# Mutations across a nanobody interface with a bacterial ribonuclease P protein

The target is the ribonuclease P protein component from a Planctomycetota bacterium.

Target sequence: MHEYVADNKLRKEEKLLTRAQFDVVFKGGRSAGNKRLVVHCIENQLGHPRLGLVVSTRFGNAVERNRFKRRIREVFRTHKSDIGSHDVVVLPSKRPESRTSTFDELGESLMKLIQKLASSDVQPT
Starting nanobody sequence: DVQLQESGGGLVQAGGSLRLSCAASGSDYSFAEMGWWRQAPGKEREFVARIVTDGYTYLADSVKGRFTISIDSAENTLALQMNRLKPEDTAVYYCFAIGDGEYWGQGTQVTVSS

Here is the predicted structure of the unmutated complex.
Amino acid sequence: MHEYVADNKLRKEEKLLTRAQFDVVFKGGRSAGNKRLVVHCIENQLGHPRLGLVVSTRFGNAVERNRFKRRIREVFRTHKSDIGSHDVVVLPSKRPESRTSTFDELGESLMKLIQKLASSDVQPT
Amino acid sequence: DVQLQESGGGLVQAGGSLRLSCAASGSDYSFAEMGWWRQAPGKEREFVARIVTDGYTYLADSVKGRFTISIDSAENTLALQMNRLKPEDTAVYYCFAIGDGEYWGQGTQVTVSS
Repeated sequence: MHEYVADNKLRKEEKLLTRAQFDVVFKGGRSAGNKRLVVHCIENQLGHPRLGLVVSTRFGNAVERNRFKRRIREVFRTHKSDIGSHDVVVLPSKRPESRTSTFDELGESLMKLIQKLASSDVQPT
Repeated sequence: DVQLQESGGGLVQAGGSLRLSCAASGSDYSFAEMGWWRQAPGKEREFVARIVTDGYTYLADSVKGRFTISIDSAENTLALQMNRLKPEDTAVYYCFAIGDGEYWGQGTQVTVSS
């Protein structure tokens, strides 16, 4: 069993890899979007964040999809403490800004959406 | 302002089919998810089906195998295909979408006669 250590590397245990892991986030989590990104987020019990990426072929070719994934992974790697104990799934928006934004704009968008979703105090009813 | 407009409701005999559509318009069109809830007279609003951005779908157990949710990207519309309708499916069906906020349509009446 791994002890979580906060660093800037993206470790295997910090990734969502299986359909079942994604389904937990999609079924039970909350979501929000803006012109750049769509984010689904659910609290986990791991003491560290995990990242899942869903980038369909409709977004672009393999080079474009891999560029998007690399940029999101970099933002995630450098903001783990701010994300906290959450599973986060990120998708590009259908709008052009998901491809045309700068790295800093994508990072700001991602963290704003995560903060919005993580700060919600969900009450029954 | 985001606006959701439902269409396709109506009266149908038990065993029949209907197809609901929902068109989205407005200044924020990038949705995290879209879907359908319904409310029968005297009952609480209940979940029917939803689709998240990259095509994952989730349906209520009561409609699995009978209803199908999809997005037509050419027409940019959400659809709910409802087959083998039962009287207990009678309700107002509401389109919903989640983007920068939560948005709901006005609802469309579906009535299934026995």

The structures and the changes in binding described here were all computed with a structure prediction model, and nothing was measured in the lab.

## CDR1 and CDR2: Ser30, Phe31, Arg50 and Asp54

The first design carried p.Ser30Asp, in the first binding loop (CDR1). It was compared with the template, the best design so far, which here was the starting nanobody. The mutation was classified as affinity-reducing by prediction. In the template, Ser30 hydrogen-bonded to the backbone of the target's Asn34 and to its Ser93, and lay against Arg95. Asp30 instead rested on the target's Lys94, and the whole binder shifted. The binder's Asp54 also lost a hydrogen bond to the target's Ser56. A charged side chain probably fits poorly here, even beside a lysine of opposite charge. The starting nanobody remained the template.

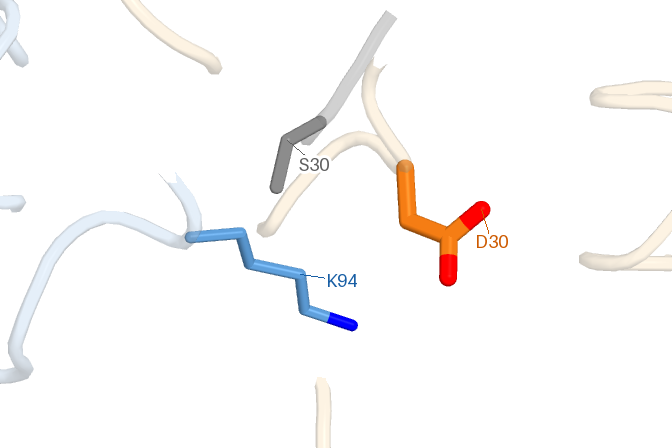
Close-up of p.Ser30Asp, with the old binder laid onto the new pose: the old side chain is gray, the new one orange and the target's Lys94 blue. Here and below, any dashes link polar atoms that lie close in one sampled model; the text goes by what most predictions agree on, which may be fewer bonds.

The next design tested p.Arg50Tyr, at the start of the second binding loop (CDR2). The effect of this mutation on predicted binding, judged against the template, was a large reduction. The side chain of Arg50 had hydrogen-bonded to the backbone of the target's Phe26 and Lys27. With tyrosine there, the model could not settle on a reliable placement for the binder, so no replacement contacts can be read. Tyrosine lacks arginine's positive charge and its several hydrogen-bonding groups, which may be why it could not stand in. The template was unchanged.

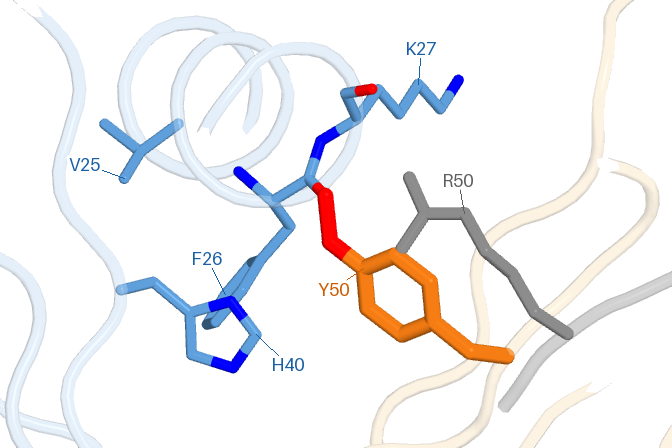
Close-up of p.Arg50Tyr with the target's Val25, Phe26, Lys27 and His40.

Back in CDR1, a design introduced p.Phe31Pro. Under this mutation, the interface with the target was predicted to become much weaker. Phe31 had only grazed the target's Val38, and the proline variant had no dependable predicted pose. So little contact was at stake that the interface does not explain the size of the drop. One possible reason is that proline, which restricts the backbone, disturbed the shape of the loop. The template stayed as it was.

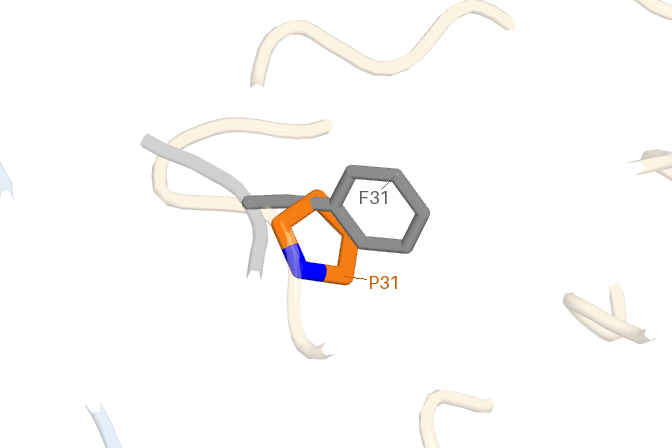
Close-up of p.Phe31Pro, with the variant laid onto the earlier design's pose; no target residue is close enough to be drawn.

Position 50 was then changed to histidine, p.Arg50His. Applied to this binder, the mutation was predicted to be strongly detrimental to binding the target. The template's Arg50 side chain again supplied the hydrogen bonds to the backbone of the target's Phe26 and Lys27, and again the variant's placement was too uncertain to interpret. Histidine can form hydrogen bonds, but it is shorter than arginine and often uncharged, so it probably could not do the same job. The starting nanobody was kept.

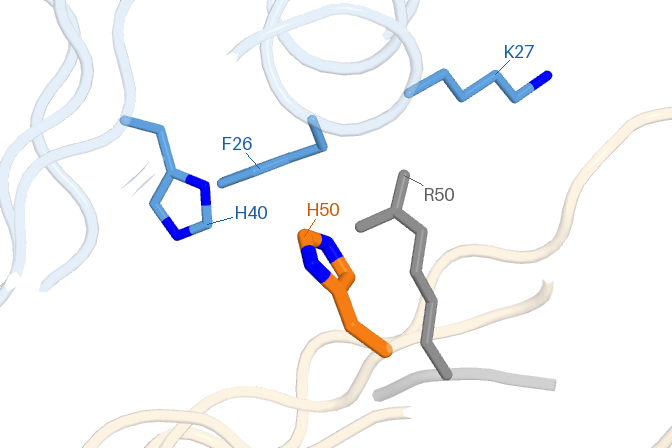
Close-up of p.Arg50His with the target's Phe26, Lys27 and His40.

Further along CDR2, the next design made p.Asp54Asn. This variant showed essentially unchanged predicted binding to the target. Asp54 had formed a salt bridge with the target's Arg58, hydrogen-bonded to Ser56 and touched Val54. Asn54 gave these up and lay against the target's Phe26 and Leu91, while the binder's neighboring Thr53 gained contact with Val38. The new contacts may have offset the lost ones, which would mean that the salt bridge was not decisive here. With no gain predicted, Asp54 was retained in the template.

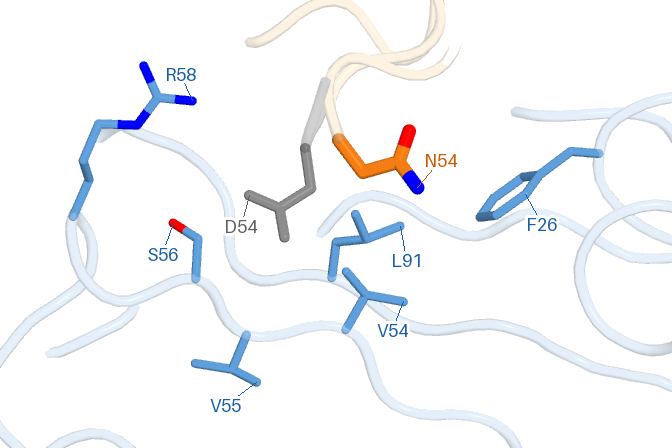
Close-up of p.Asp54Asn with the target's Phe26, Val54, Val55, Ser56, Arg58 and Leu91.

## CDR1 position 33 and its neighbors at the interface

The next design carried p.Glu33Gln, in CDR1. The mutation was classified as affinity-enhancing by prediction, and the effect was large. Both glutamate and glutamine hydrogen-bonded to the target's Ser31, so that contact does not account for the change. Elsewhere, the binder's Ala32 and Gly55 gained backbone hydrogen bonds to the target's His40 and Arg19, and Tyr56 reached Phe22. Asp54 lost its contacts with Val54 and Ser56. Glutamine has nearly the same shape as glutamate but no charge. The likeliest reason is that a negative charge with no positive partner was costly here. This design became the new template, so all later ones carried Gln33.

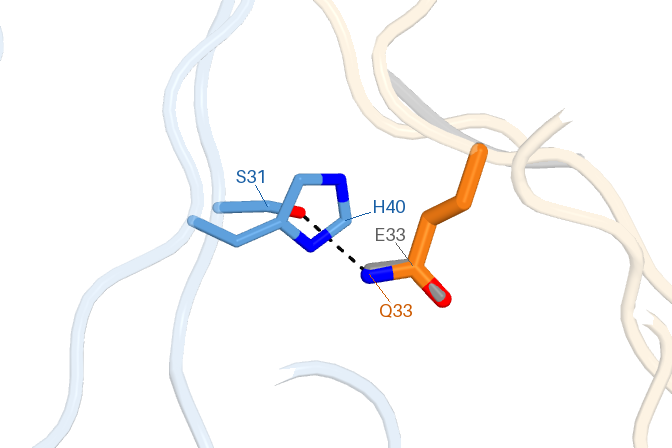
Close-up of p.Glu33Gln with the target's Ser31 and His40.

In CDR2, p.Thr53Asn followed. The effect of this mutation on predicted binding, judged against the new template, was a large reduction. Residue 53 touched the target's Leu91 before and after, so the loss must lie elsewhere. The binder shifted, and the backbone hydrogen bonds from Ala32 to His40 and from Gly55 to Arg19 disappeared, along with Tyr56's contact with Phe22. Asp54 picked up a salt bridge with the target's Lys94, which evidently did not compensate. Asparagine is more polar than threonine and may suit this partly greasy surface less well. The Gln33 template was kept.

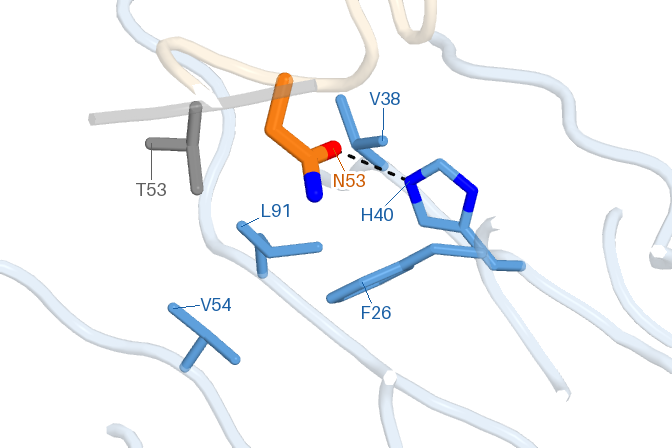
Close-up of p.Thr53Asn with the target's Phe26, Val38, His40, Val54 and Leu91.

Position 30 was revisited with p.Ser30Arg. Under this mutation, the interface with the target was predicted to become much weaker. In the current template, Ser30 touched and hydrogen-bonded to the target's Ser93. The arginine variant had no pose that the model could place with confidence. Arginine is far larger than serine and brings a positive charge close to the target's Lys94 and Arg95, so crowding and repulsion are both plausible. The template was not replaced.

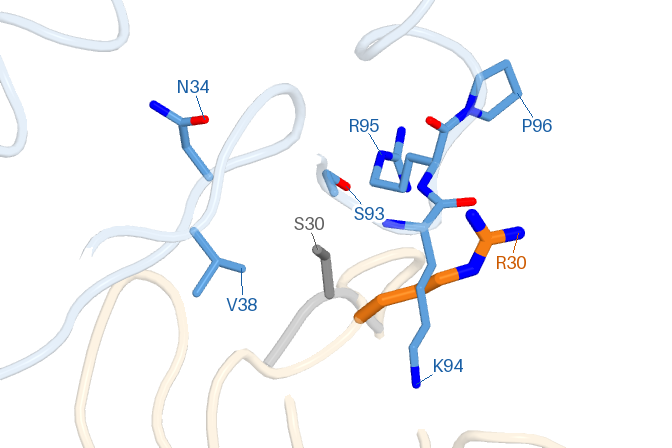
Close-up of p.Ser30Arg, with the variant laid onto the earlier design's pose, and the target's Asn34, Val38, Ser93, Lys94, Arg95 and Pro96.

Position 54 also came up again, this time as p.Asp54Phe. Applied to this binder, the mutation was predicted to be strongly detrimental to binding the target. Asp54's salt bridge with the target's Arg58 was lost, and the phenylalanine lay against Val54, Val55 and Ser56 instead. The missing salt bridge is unlikely to be the whole story, because asparagine had been tolerated at this position in the earlier template. The bulk of the aromatic ring is a more likely problem. The template kept Asp54.

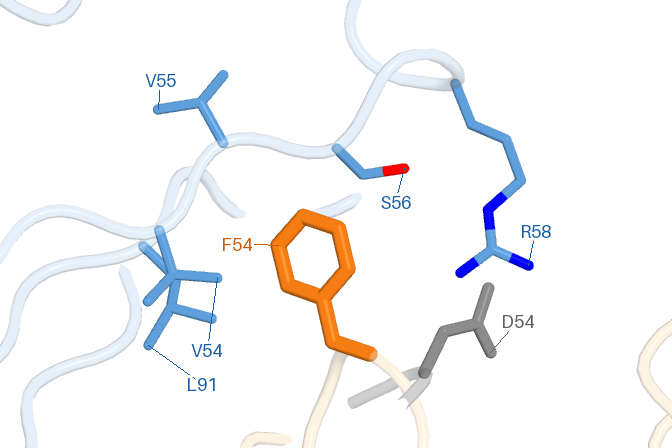
Close-up of p.Asp54Phe with the target's Val54, Val55, Ser56, Arg58 and Leu91.

## Tyr58 in CDR2, and positions in CDR1 and CDR3

At the far end of CDR2, the next design replaced a tyrosine with glutamate, p.Tyr58Glu. This variant showed greatly reduced predicted binding to the target. Tyr58 had hydrogen-bonded to the target's Asp23 and lain against Asp23, Phe26 and Lys27. With glutamate, the model found no trustworthy arrangement of the two proteins. Glutamate has no aromatic ring to cover Phe26, and its negative charge would probably be repelled by Asp23. The template remained in place.

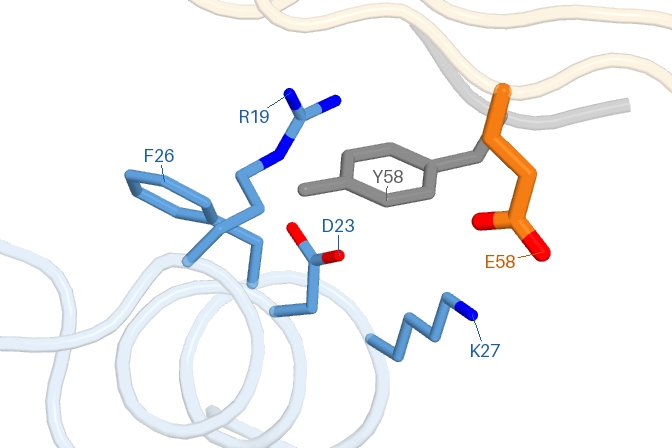
Close-up of p.Tyr58Glu with the target's Arg19, Asp23, Phe26 and Lys27.

The same residue was then changed to leucine, p.Tyr58Leu. The mutation was classified as strongly affinity-reducing by prediction. Leu58 still covered the target's Phe26 and Lys27 but lost the hydrogen bond to Asp23. The binder's Tyr56 formed one to Asp23 instead, but gave up its contact with Phe22. The backbone hydrogen bonds from Ala32 and Gly55 were also lost. Leucine is greasy but has neither a ring nor a polar group, so it probably replaces only part of what tyrosine does. Tyr58 was retained.

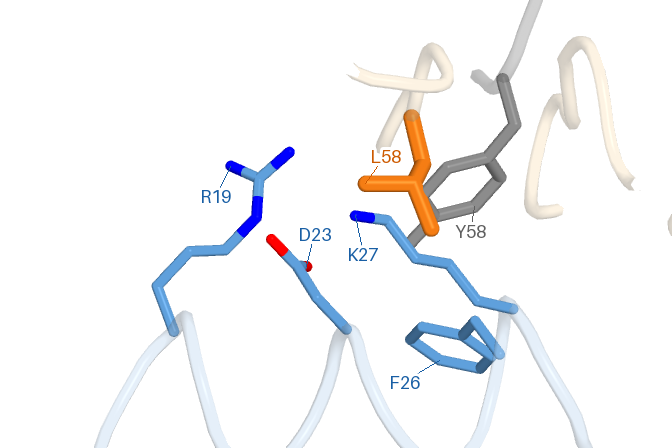
Close-up of p.Tyr58Leu with the target's Arg19, Asp23, Phe26 and Lys27.

In CDR1, a further design tested p.Ser30Glu. The effect of this mutation on predicted binding, judged against the template, was a large reduction. Glu30 lost the hydrogen bond to the target's Ser93 and lay against Val38 and Lys94. The backbone hydrogen bonds from Ala32 and Gly55 vanished too, as did Tyr56's contact with Phe22. As with aspartate, being near a lysine did not rescue the negative charge, and glutamate's extra length may have added to the misfit. The template did not change.

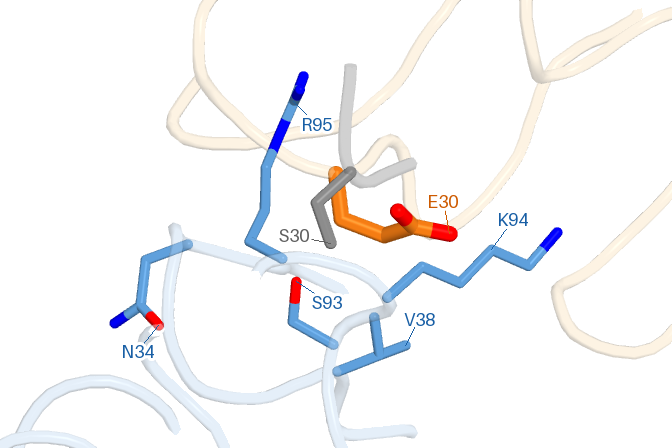
Close-up of p.Ser30Glu with the target's Asn34, Val38, Ser93, Lys94 and Arg95.

The third binding loop (CDR3) was changed by p.Ile98Thr. Under this mutation, the interface with the target was predicted to become much weaker. Ile98 had made only marginal contact with the target's Ser31, whereas Thr98 formed a hydrogen bond to it. The listed contacts therefore do not explain the result. Isoleucine is larger and greasier than threonine, and may help to hold the loop in shape from within the binder. Ile98 was kept in the template.

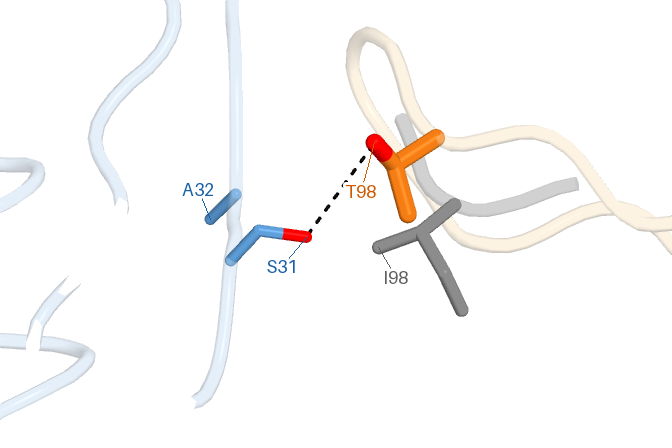
Close-up of p.Ile98Thr with the target's Ser31 and Ala32.

The next design made p.Ala32Ile, in CDR1. Applied to this binder, the mutation was predicted to be strongly detrimental to binding the target. The binder's Ala32 had sat against the target's Ser31 and Ala32, and its backbone had hydrogen-bonded to His40. The isoleucine variant had no reliable predicted pose. Contact between such small residues suggests a tight fit, in which a larger side chain would probably clash. The template kept its alanine.

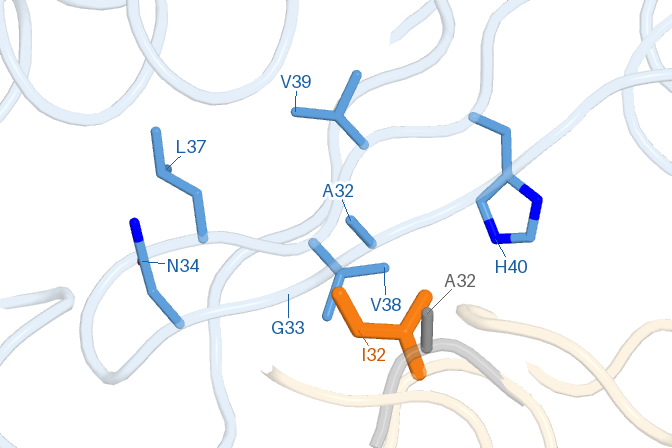
Close-up of p.Ala32Ile, with the variant laid onto the earlier design's pose, and the target's Ala32, Gly33, Asn34, Leu37, Val38, Val39 and His40.

## Tyr56 and Gly55 in CDR2, with Ser30 and Asp100

Position 56, in the middle of CDR2, was changed by p.Tyr56Asp. This variant showed greatly reduced predicted binding to the target. Tyr56 had covered the target's Arg19, Phe22 and Phe26, and the aspartate version could not be placed with any certainty. Aspartate could in principle attract Arg19, but it is small and charged, and probably a poor partner for two phenylalanines. The template was left unaltered.

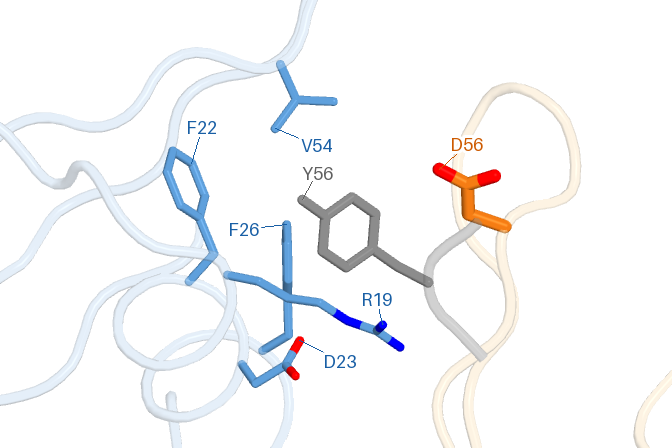
Close-up of p.Tyr56Asp with the target's Arg19, Phe22, Asp23, Phe26 and Val54.

The neighboring residue was the site of p.Gly55Glu. The mutation was classified as affinity-enhancing by prediction, a plain gain but not a large one. The backbone of residue 55 hydrogen-bonded to the target's Arg19 before and after, and no contact was recorded for the new side chain itself. Thr53 lost its contact with Leu91. The contacts therefore do not explain the gain. One possibility is that glutamate's negative charge is favorable near the positive charge of Arg19. This design became the new template, carrying both Gln33 and Glu55.

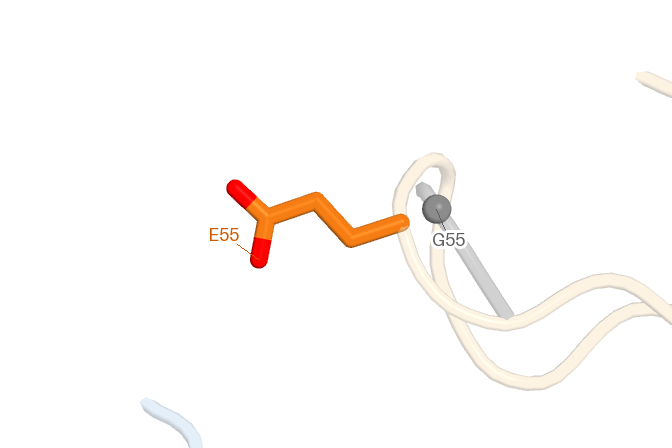
Close-up of p.Gly55Glu; no target residue is close enough to be drawn.

Ser30 was next shortened to alanine, p.Ser30Ala. The effect of this mutation on predicted binding, judged against the updated template, was close to neutral. In this template, Ser30 touched the target's Ser93, and its side chain hydrogen-bonded to the backbone of Lys94. Ala30 kept the contact with Ser93 but could not make the hydrogen bond. That bond therefore appears to contribute little, and a small, uncharged side chain seems to be enough. Serine stayed in the template.

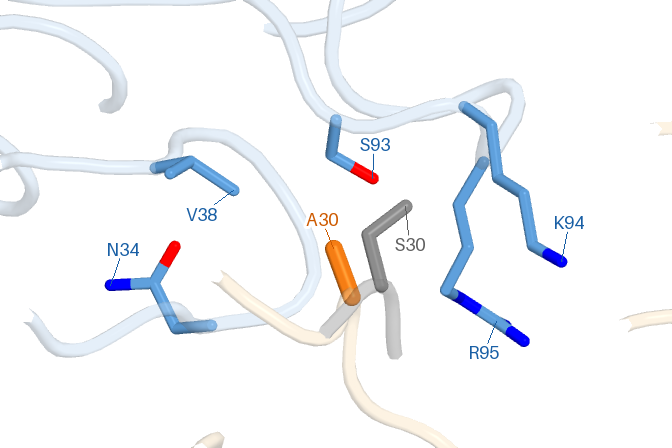
Close-up of p.Ser30Ala with the target's Asn34, Val38, Ser93, Lys94 and Arg95.

In CDR3, a design carried p.Asp100Ser. Under this mutation, the interface with the target was predicted to become neither appreciably stronger nor weaker. The backbone of residue 100 hydrogen-bonded to the target's Lys116 with either side chain. Because the backbone makes this contact, the side chain probably matters little, and aspartate's negative charge seems to add no clear benefit beside the lysine. Asp100 was retained.

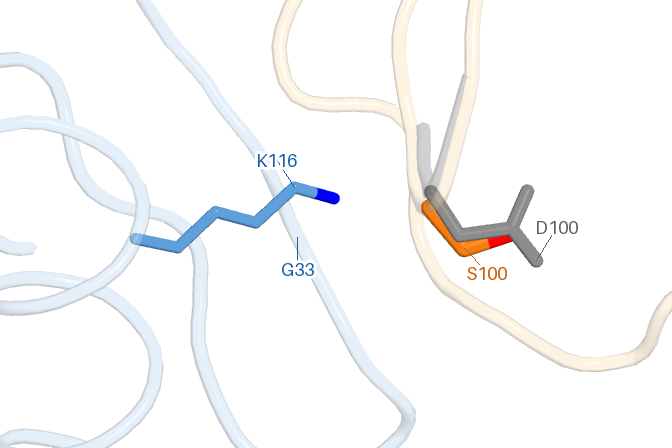
Close-up of p.Asp100Ser with the target's Gly33 and Lys116.

Position 56 was also tested with a greasy residue, p.Tyr56Met. Applied to this binder, the mutation was predicted to be strongly detrimental to binding the target. Tyr56 now covered the target's Arg19, Phe22, Phe26 and Val54. Met56 kept Arg19 and Phe26 but lost the other two, and the backbone hydrogen bond from Glu55 to Arg19 disappeared. Methionine is greasy but has no ring, so an aromatic side chain seems to be what this site needs. The template was not changed.

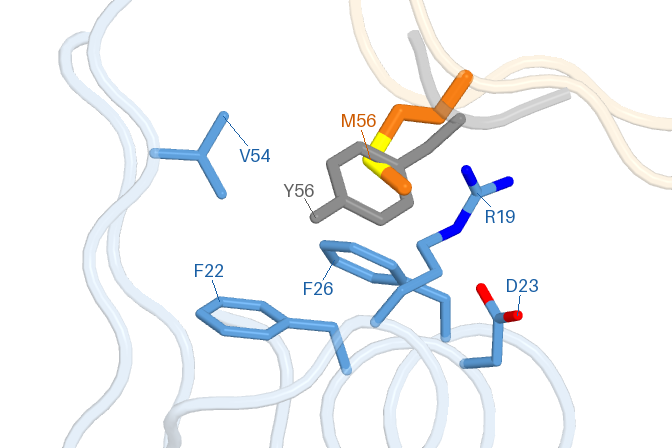
Close-up of p.Tyr56Met with the target's Arg19, Phe22, Asp23, Phe26 and Val54.

## The best design and what this target favors

The best design overall was the starting nanobody with p.Glu33Gln and p.Gly55Glu. Its predicted binding was far better than that of the starting nanobody.

Final nanobody sequence: DVQLQESGGGLVQAGGSLRLSCAASGSDYSFAQMGWWRQAPGKEREFVARIVTDEYTYLADSVKGRFTISIDSAENTLALQMNRLKPEDTAVYYCFAIGDGEYWGQGTQVTVSS

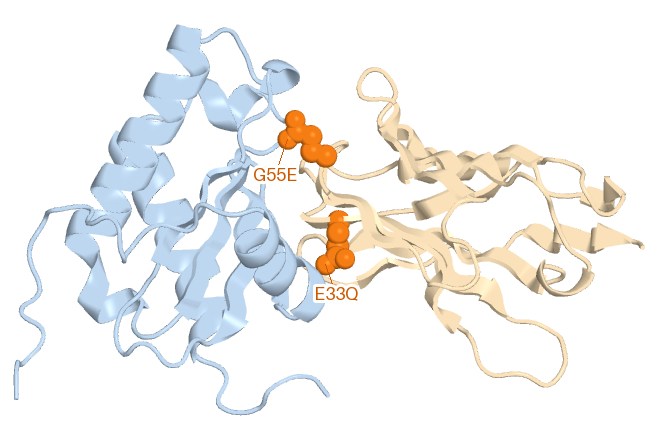
The whole final complex, with the target in pale blue, the binder in pale orange and the side chains that differ from the start as orange spheres.

The predictions favor a binder that covers the target's Phe22 and Phe26 with aromatic side chains from CDR2. Tyr56 and Tyr58 fill this role. Neither an acidic nor a greasy non-aromatic replacement was tolerated at either position, and Tyr58 also offers a polar group to Asp23. Arg50 should stay, because neither tyrosine nor histidine replaced its hydrogen bonds to the backbone of Phe26 and Lys27.

In CDR1, the predictions favor small or uncharged side chains. Position 30 accepted serine or alanine, but aspartate, glutamate and arginine all weakened predicted binding. Alanine is the safe choice at position 32, where isoleucine was probably too large. At position 33, neutral glutamine was far better than glutamate.

Although the target's surface is rich in lysine and arginine, adding negative charge is not a general remedy. It was predicted to help at position 55, for reasons the contacts leave open, but to hurt at positions 30, 56 and 58. Position 54 tolerated asparagine but not phenylalanine, so bulk is best avoided there. At position 100, the backbone makes the contact, and either aspartate or serine will serve.

Thr53, Phe31 and Ile98 are also best left alone. Each was tested with only one replacement, and their direct contacts do not explain the large predicted losses.